The binding site on this target, known as Group-specific protein, poses a problem of mixed chemistry. Aromatic and aliphatic side chains, spread over strands and loops, lie among glutamates, lysines and asparagines. A binder has to cover the greasy parts without stranding the polar groups beside them.

The target sequence: MFKKIGVITLLFFLLSTNAFANTNKQIEVFDCKKEMVVQKQSLDSAIQKEAVQYAKSITGPFKNLNVVPKDGHMIKIPLSKPVPITNQWLHTTIDEVLILLPLNEKPYIMLYDDENNPHFYYVKGDPKGLLKQMNVKIN

The starting design, a helical minibinder of 82 residues: MSESGPRNWATEVLGSLILSTVEEDEEIAFELLMELFRRARRRISEEEARRLARRLKRFLRENPDAKEEGMEIILEALREAQ

Backbone model:
Amino acid sequence: MFKKIGVITLLFFLLSTNAFANTNKQIEVFDCKKEMVVQKQSLDSAIQKEAVQYAKSITGPFKNLNVVPKDGHMIKIPLSKPVPITNQWLHTTIDEVLILLPLNEKPYIMLYDDENNPHFYYVKGDPKGLLKQMNVKIN
Amino acid sequence: MSESGPRNWATEVLGSLILSTVEEDEEIAFELLMELFRRARRRISEEEARRLARRLKRFLRENPDAKEEGMEIILEALREAQ
């Protein structure tokens, strides 16, 4: 059903912009308790920029084995172009940022390296501005 | 019917972590497998989860670039569980 949304969106914006070249990549919000995606939206360059900036603010590794929250949300933000990340834990390129928002706990992120190994980190920033920009309806 | 059973990207995150960990620390991979099945509401005994971890470890040692195939092993085990 929704595989045609990208085509419809492109048709609506033919006169104003051709920014949406990648119809298979979407921002997705996953509800951890319901175990389903509850919100999807098109990529946005400003949101991608903020996500990359957030991903570069790593303060340290998340070392808990409970990497998927039991309650809360996860937000997948694909990147239209791979981005290099270099720090003391990673020297790789990334093509998405996953933001993990456990209920009543500190947020963290997951990044896949270029070998598809996941790495989990705490970050410096508060995701609140990014969430507002995406119009995500979670507290 | 392309989407069958417990595959979602929360399951994919846990599966990816299992596959990235199992060669270095089989015990952590076992614990992650128990969490994965619990989250998917599927049963697995500790013995079965340890066997699966050993199978995944052997598979990846023999096929170092085959993590997608390793994921399919995990997903098949989830589908076959009660």

All structures and binding outcomes here were computed, not measured. Each mutant was built on the best design so far, called the template.

## Mutant 1: I28A

Compared with the starting design, I28A produced tighter predicted binding. This position in the binder's second helix rested against target Leu65 both before and after. The contacts did not explain the gain, though shedding a bulky, branched side chain may have let the helix settle more comfortably. This mutant became the template.

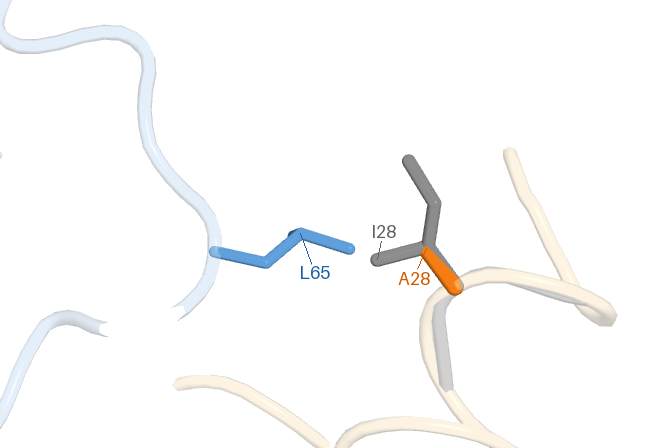
I28A beside target Leu65, with the old binder laid onto the new pose; close-ups show old side chains in gray, new ones in orange and target residues in blue. The close-ups each come from a single predicted structure, whose polar contacts are dashed; a bond that most other predictions lack is treated as absent in the text.

## Mutant 2: E31Q

The E31Q mutant was likely on par with the template. Glutamate and glutamine, in helix 2, both leaned on target Leu65, suggesting that their shared carbon stem mattered more than the charge. Glu31 stayed.

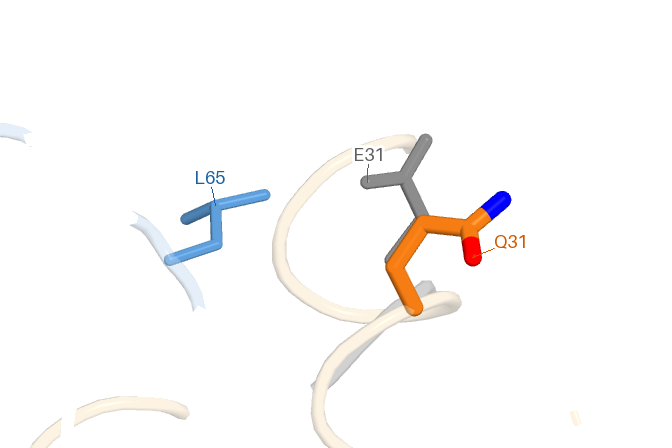
E31Q beside target Leu65.

## Mutant 3: S16V

When S16V was modeled, the complex was destabilized. Valine kept serine's contacts from helix 1 to target Tyr112 and Pro118, but the binder shifted and its Val13 lost target Val68. A branched, nonpolar side chain may have fitted poorly where a small hydroxyl had been, and Ser16 remained.

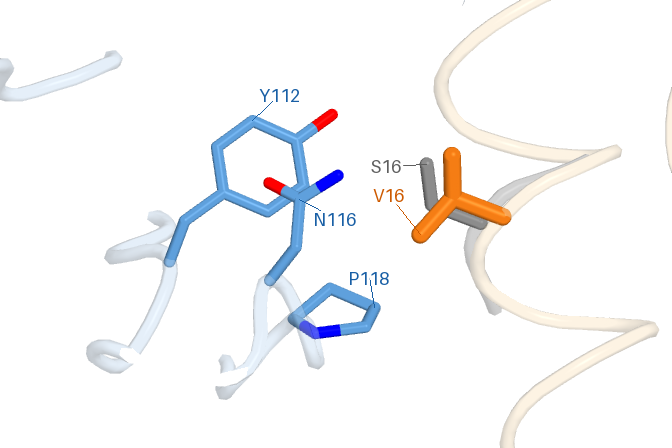
S16V with target Tyr112, Asn116 and Pro118.

## Mutant 4: S4D, L17K and T21I

With S4D, L17K and T21I together, predicted affinity climbed. Position 4, in a loop, had no lasting target contact either way. In helix 1, Lys17 kept leucine's contact with target Val67 but gave up Pro118 and Phe120, while Ile21 grazed target Leu65, which threonine had not. Binder Ser20 also lost target Asn117.

These mostly lost contacts did not explain the gain, and no replacement could be credited alone. All three entered the template.

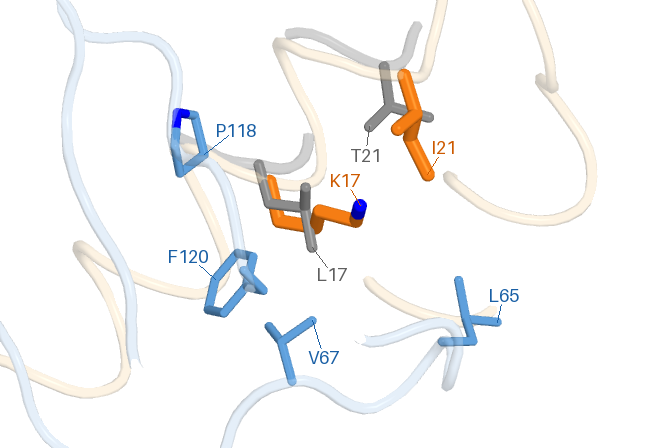
L17K and T21I with target Leu65, Val67, Pro118 and Phe120.

## Mutant 5: E12K, L32E and E35Q

When E12K, L32E and E35Q were introduced, the modeled complex was much weaker. Lys12, like glutamate, only brushed target Tyr112. In helix 2, Glu32 took over leucine's place against target Leu65, and Gln35 turned a faint contact with target Asn66 into a hydrogen bond. Binder Ala28 lost Leu65, and binder Trp9 traded target Glu28 and Ile75 for Val37.

Putting a carboxylate against a leucine may have been costly, though it was not tested separately. The template was unchanged.

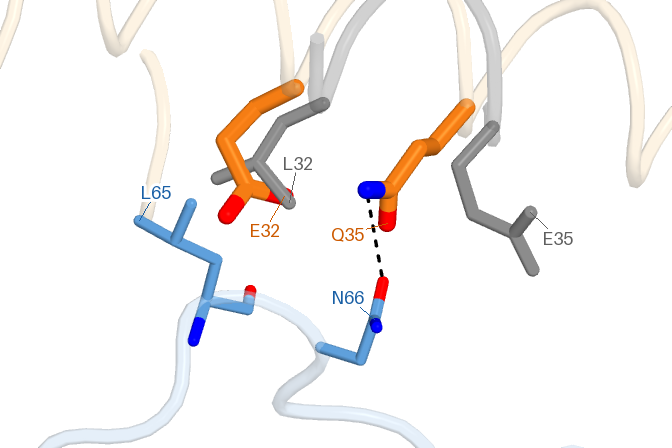
L32E and E35Q with target Leu65 and Asn66.

## Mutant 6: E12L

With E12L, the binder's affinity was expected to fall. Glutamate in helix 1 had skimmed target Tyr112, whereas leucine lay against target Met110, with the binder in a different pose. The new hydrophobic contact may have come at the expense of the wider fit, and Glu12 was kept.

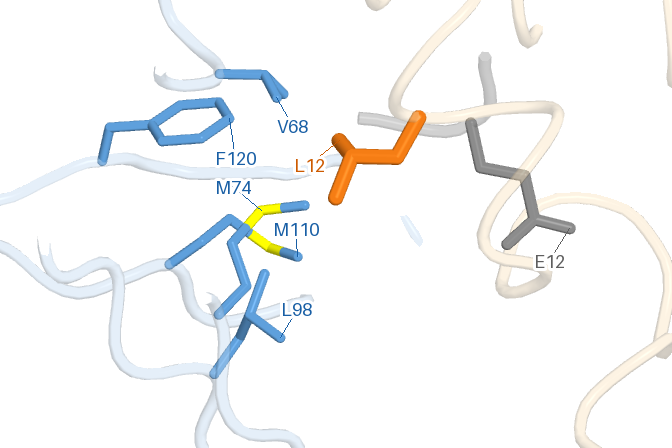
E12L with target Val68, Met74, Leu98, Met110 and Phe120.

## Mutant 7: A10M, R39Q and K67L

Together, A10M, R39Q and K67L produced far looser predicted binding. The mutant could not be placed reliably, so only the old contacts offered clues. Binder Ala10 had sat against target Phe30, and binder Lys67, in helix 4, had hydrogen-bonded to target Asn117.

Arg39, in helix 2, had formed a salt bridge with target Glu35, lain against Val68 and hydrogen-bonded to the backbone of Cys32 and Pro69. Shorter, neutral glutamine could hardly do all that, although any of the replacements might have contributed. None was kept.

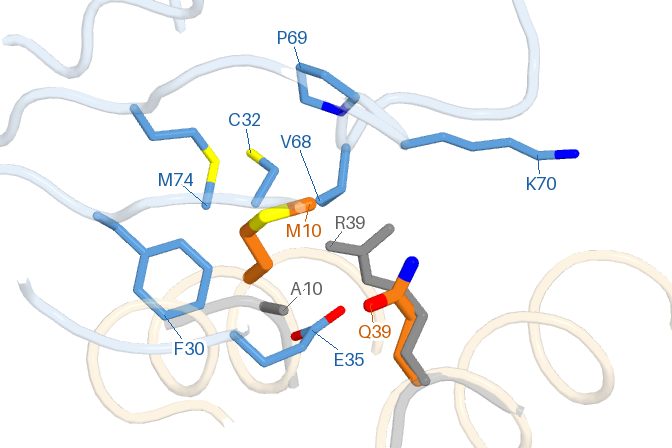
R39Q and A10M laid onto the earlier pose, with target residues including Phe30, Cys32, Glu35 and Pro69.

## Mutant 8: S16A, R39A and E68Q

The mutant with S16A, R39A and E68Q was likely a much poorer binder than the template. Ala16 retained target Pro118 but lost Tyr112, to which serine had hydrogen-bonded in this template. Ala39 kept none of arginine's contacts, and position 68, in helix 4, stayed off the interface.

The pose shifted, with binder Lys17 reaching target Phe120 and binder Glu31 leaving Leu65. The missing polar anchors were a plausible cause, and the template stood.

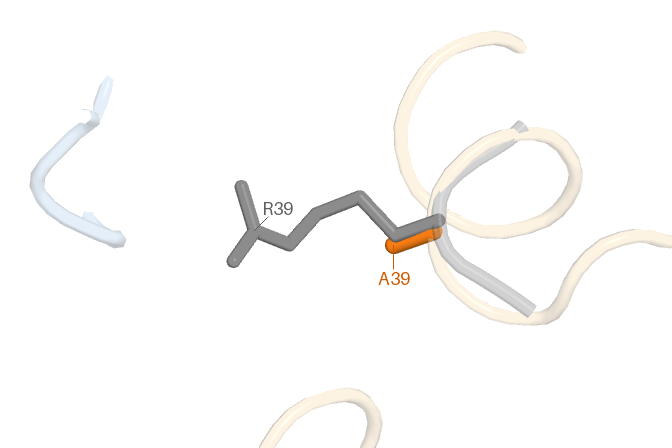
R39A, with the old binder laid onto the new pose and no target residue near enough to draw.

## Mutant 9: W9M

When W9M was modeled, the complex was stabilized. Tryptophan, in helix 1, had hydrogen-bonded to target Glu28 and touched Phe30, Met74, Ile75, Lys76 and Leu98. Methionine kept only Phe30, Met74 and Lys76, while neighboring binder Asn8 gained a contact with Phe30.

A flexible, nonpolar chain may have suited this patch better than a rigid indole, despite covering less of it. Met9 joined the template.

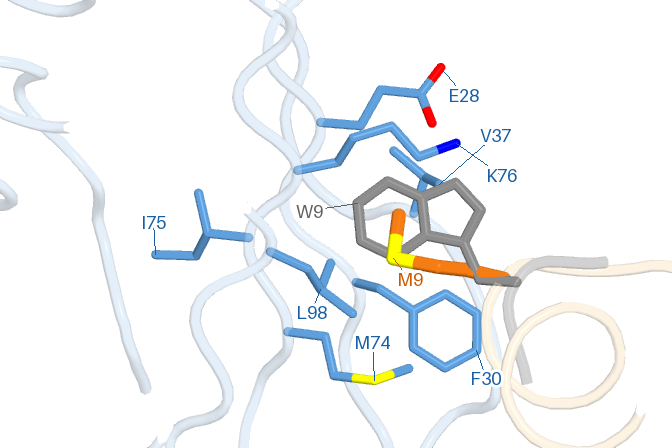
W9M with target residues including Glu28, Phe30, Met74 and Lys76.

## Mutant 10: A10V, E12D and K17P

With A10V, E12D and K17P, predicted affinity dropped sharply. No dependable pose emerged. The original helix 1 residues had met target Phe30, Tyr112 (faintly) and Val67, respectively. Proline breaks a helix's backbone hydrogen bonding, making it a natural suspect, but valine and aspartate are also poor helix formers. All were discarded.

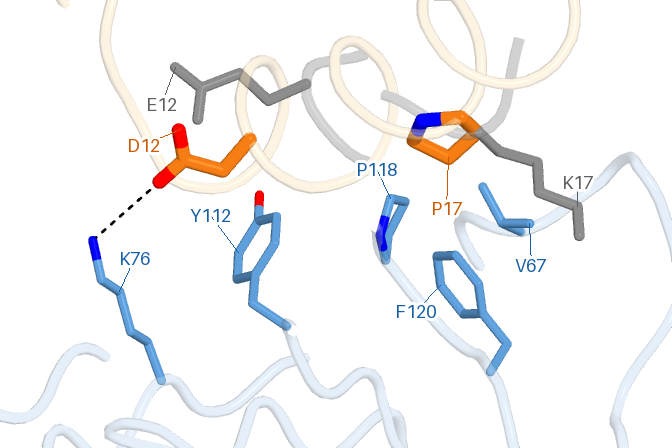
K17P and E12D with target Val67, Lys76, Tyr112, Pro118 and Phe120.

## Mutant 11: E12S

When E12S was introduced, the modeled complex was essentially no different. Serine just brushed target Tyr112, as glutamate had, so the charge here appeared dispensable. The template kept Glu12.

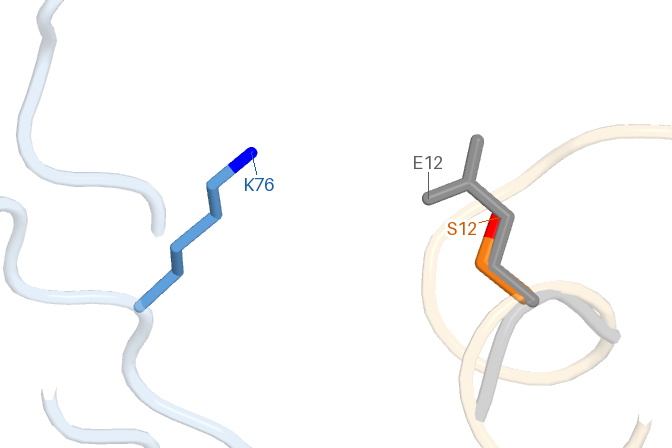
E12S near target Lys76.

## Mutant 12: E12D, K17R and A28F

A binder carrying E12D, K17R and A28F was expected to lose affinity. Asp12 still grazed target Tyr112, while Arg17 met Pro118 in place of Val67. Phe28 kept target Leu65, but binder Glu31 and Leu32 both lost it, perhaps crowded out by the ring.

Binder Ser20 also left Pro118, and new contacts from Met9 to target Leu98 and Val13 to target Met110 apparently did not compensate. The template was retained.

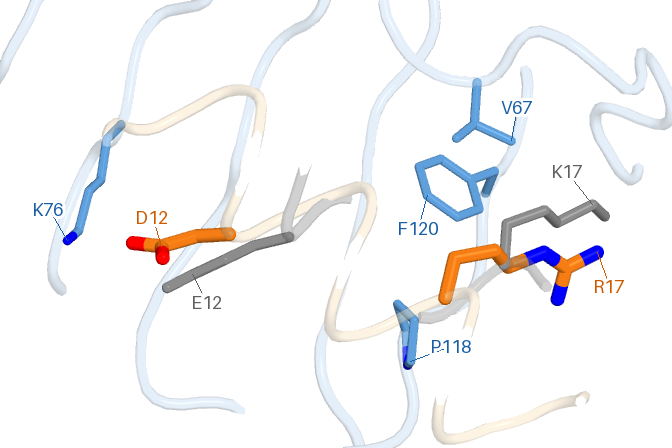
K17R and E12D with target Val67, Lys76, Pro118 and Phe120.

## Mutant 13: E12N

E12N produced predicted binding about equivalent to the template's. Asparagine preserved the glancing contact with target Tyr112, again suggesting room for small polar residues at this edge. It was not adopted.

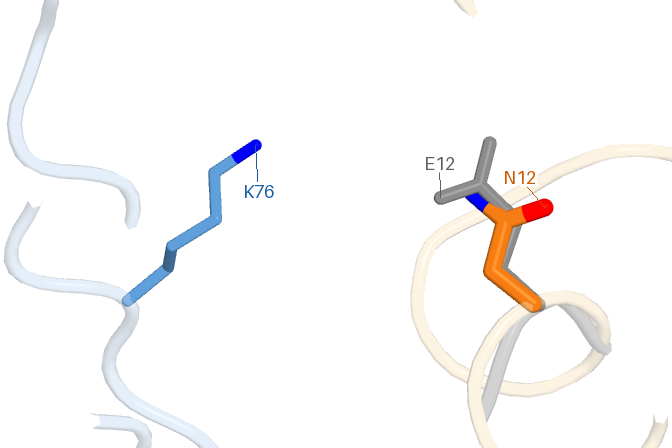
E12N near target Lys76.

## Mutant 14: M9R, E31Q and R39K

The combination of M9R, E31Q and R39K was likely a far poorer binder. Its pose was too uncertain to interpret. E31Q, at the contact with target Leu65, had been neutral earlier, which cast suspicion on the others. Arg9 would bring positive charge to target Phe30, Met74 and Lys76, while Lys39 would keep arginine's charge without its broad hydrogen-bonding group. Nothing was carried forward.

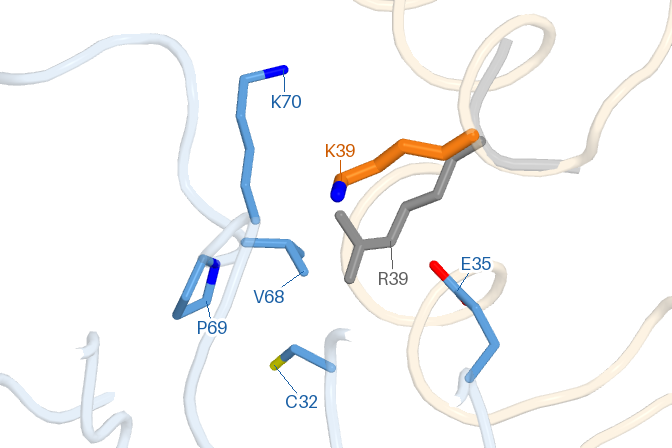
R39K laid onto the earlier pose, with target Cys32, Glu35, Val68, Pro69 and Lys70.

## Mutant 15: E12V, I21L and E35K

When E12V, I21L and E35K were modeled, the complex was strongly destabilized. The binder found no convincing placement. Glu12 and Ile21 had only skimmed target Tyr112 and Leu65, but in this template the binder's Glu35 formed a salt bridge with target Lys70. Reversing its charge could have turned attraction into repulsion, especially with binder Arg38 already near that lysine. The mutant was set aside.

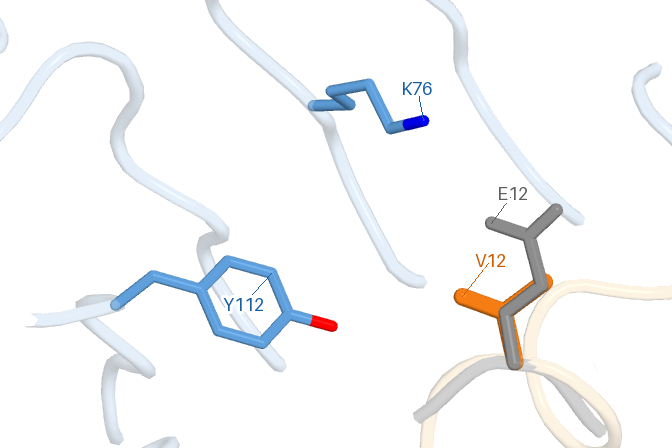
E12V laid onto the earlier pose, with target Lys76 and Tyr112.

## Mutant 16: E12I, S20T and A28G

With E12I, S20T and A28G, predicted affinity fell steeply. The binder took a different pose, with Ile12 grazing target Val68 as well as Tyr112. Thr20, in helix 1, hydrogen-bonded to target Asn66, abandoning serine's contacts with Asn117 and Pro118. Gly28 lost target Leu65, as might be expected without a side chain. The causes could not be separated, and the template stayed.

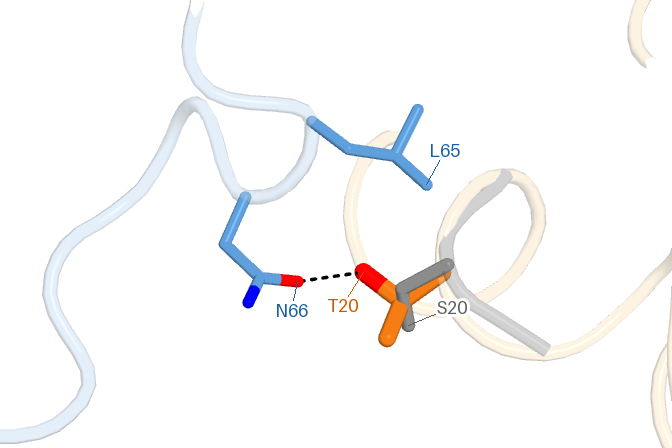
S20T with target Leu65 and Asn66, the old binder laid onto the new pose.

## Mutant 17: K67R

When K67R was introduced, the predicted complex was about as tight as before. Arginine maintained lysine's hydrogen bond to target Asn117, so either long donor seemed adequate. Lys67 remained.

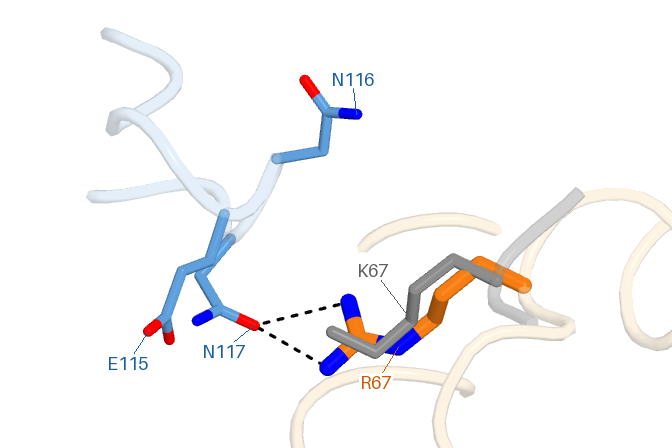
K67R with target Glu115, Asn116 and Asn117.

## Mutant 18: A28E

With A28E, affinity was expected to hold steady. Glutamate still touched target Leu65, perhaps with its carbon stem while the charge faced water. Binder Ser2 gained a hydrogen bond to the backbone of target Glu35, without evident net benefit. Ala28 was retained.

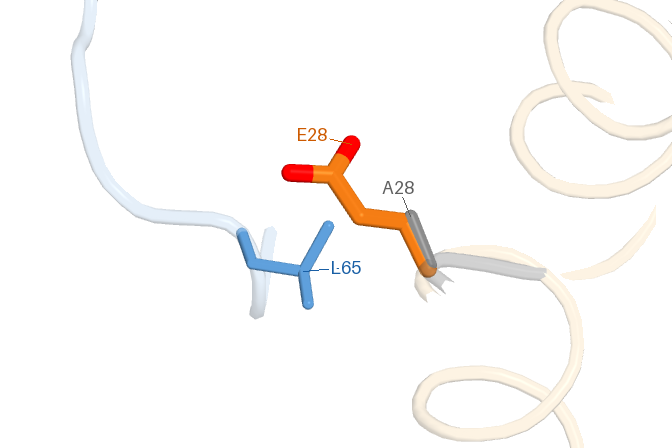
A28E beside target Leu65, with the old binder laid onto the new pose.

## Mutant 19: L32W

L32W produced much looser predicted binding than the template. Tryptophan kept leucine's contact with target Leu65 and also reached Val67. However, binder Lys17 lost Val67, Ser20 lost Pro118 and Ala28 lost Leu65. The large ring seemed to wedge its neighbors off the target, and it was rejected.

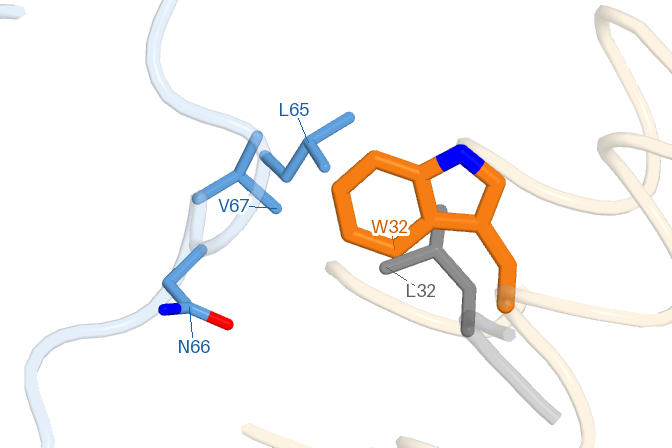
L32W with target Leu65, Asn66 and Val67.

## What this target wants

The best design was mutant 9, carrying S4D, W9M, L17K, T21I and I28A. Its interface was modeled with confidence, and it was predicted to bind far better than the start.

Its sequence: MSEDGPRNMATEVLGSKILSIVEEDEEAAFELLMELFRRARRRISEEEARRLARRLKRFLRENPDAKEEGMEIILEALREAQ

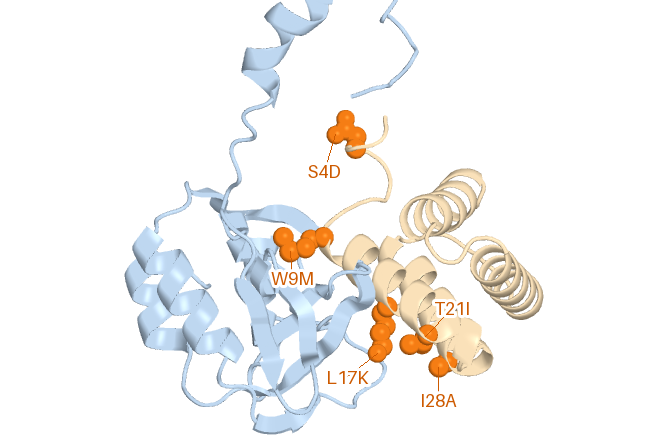
The final complex, with the target in pale blue, the binder in pale orange and side chains that differ from the start as orange spheres.

The predictions favored modest side chains over the target's hydrophobic surface. In helix 1, that meant Met9 and Ala10 at target Phe30, with Val13 and Leu14 covering Val68. Small, polar Ser16 and Ser20 lined target Tyr112, Asn117 and Pro118. In helix 2, Ala28, Glu31 and Leu32 shared target Leu65, with glutamate tolerated at 28 and glutamine at 31.

The favored polar anchors were Arg39 at target Glu35 and the nearby backbone, binder Glu35 at target Lys70, and lysine or arginine at 67 for target Asn117. The case for the first two rested on their contacts and on combined replacements.

The models argued against valine at 16, tryptophan at 32 and leucine at 12, where small polar residues were acceptable. Throughout, they rewarded side chains that seemed to let both helices sit against the target, even when a larger residue touched more of it.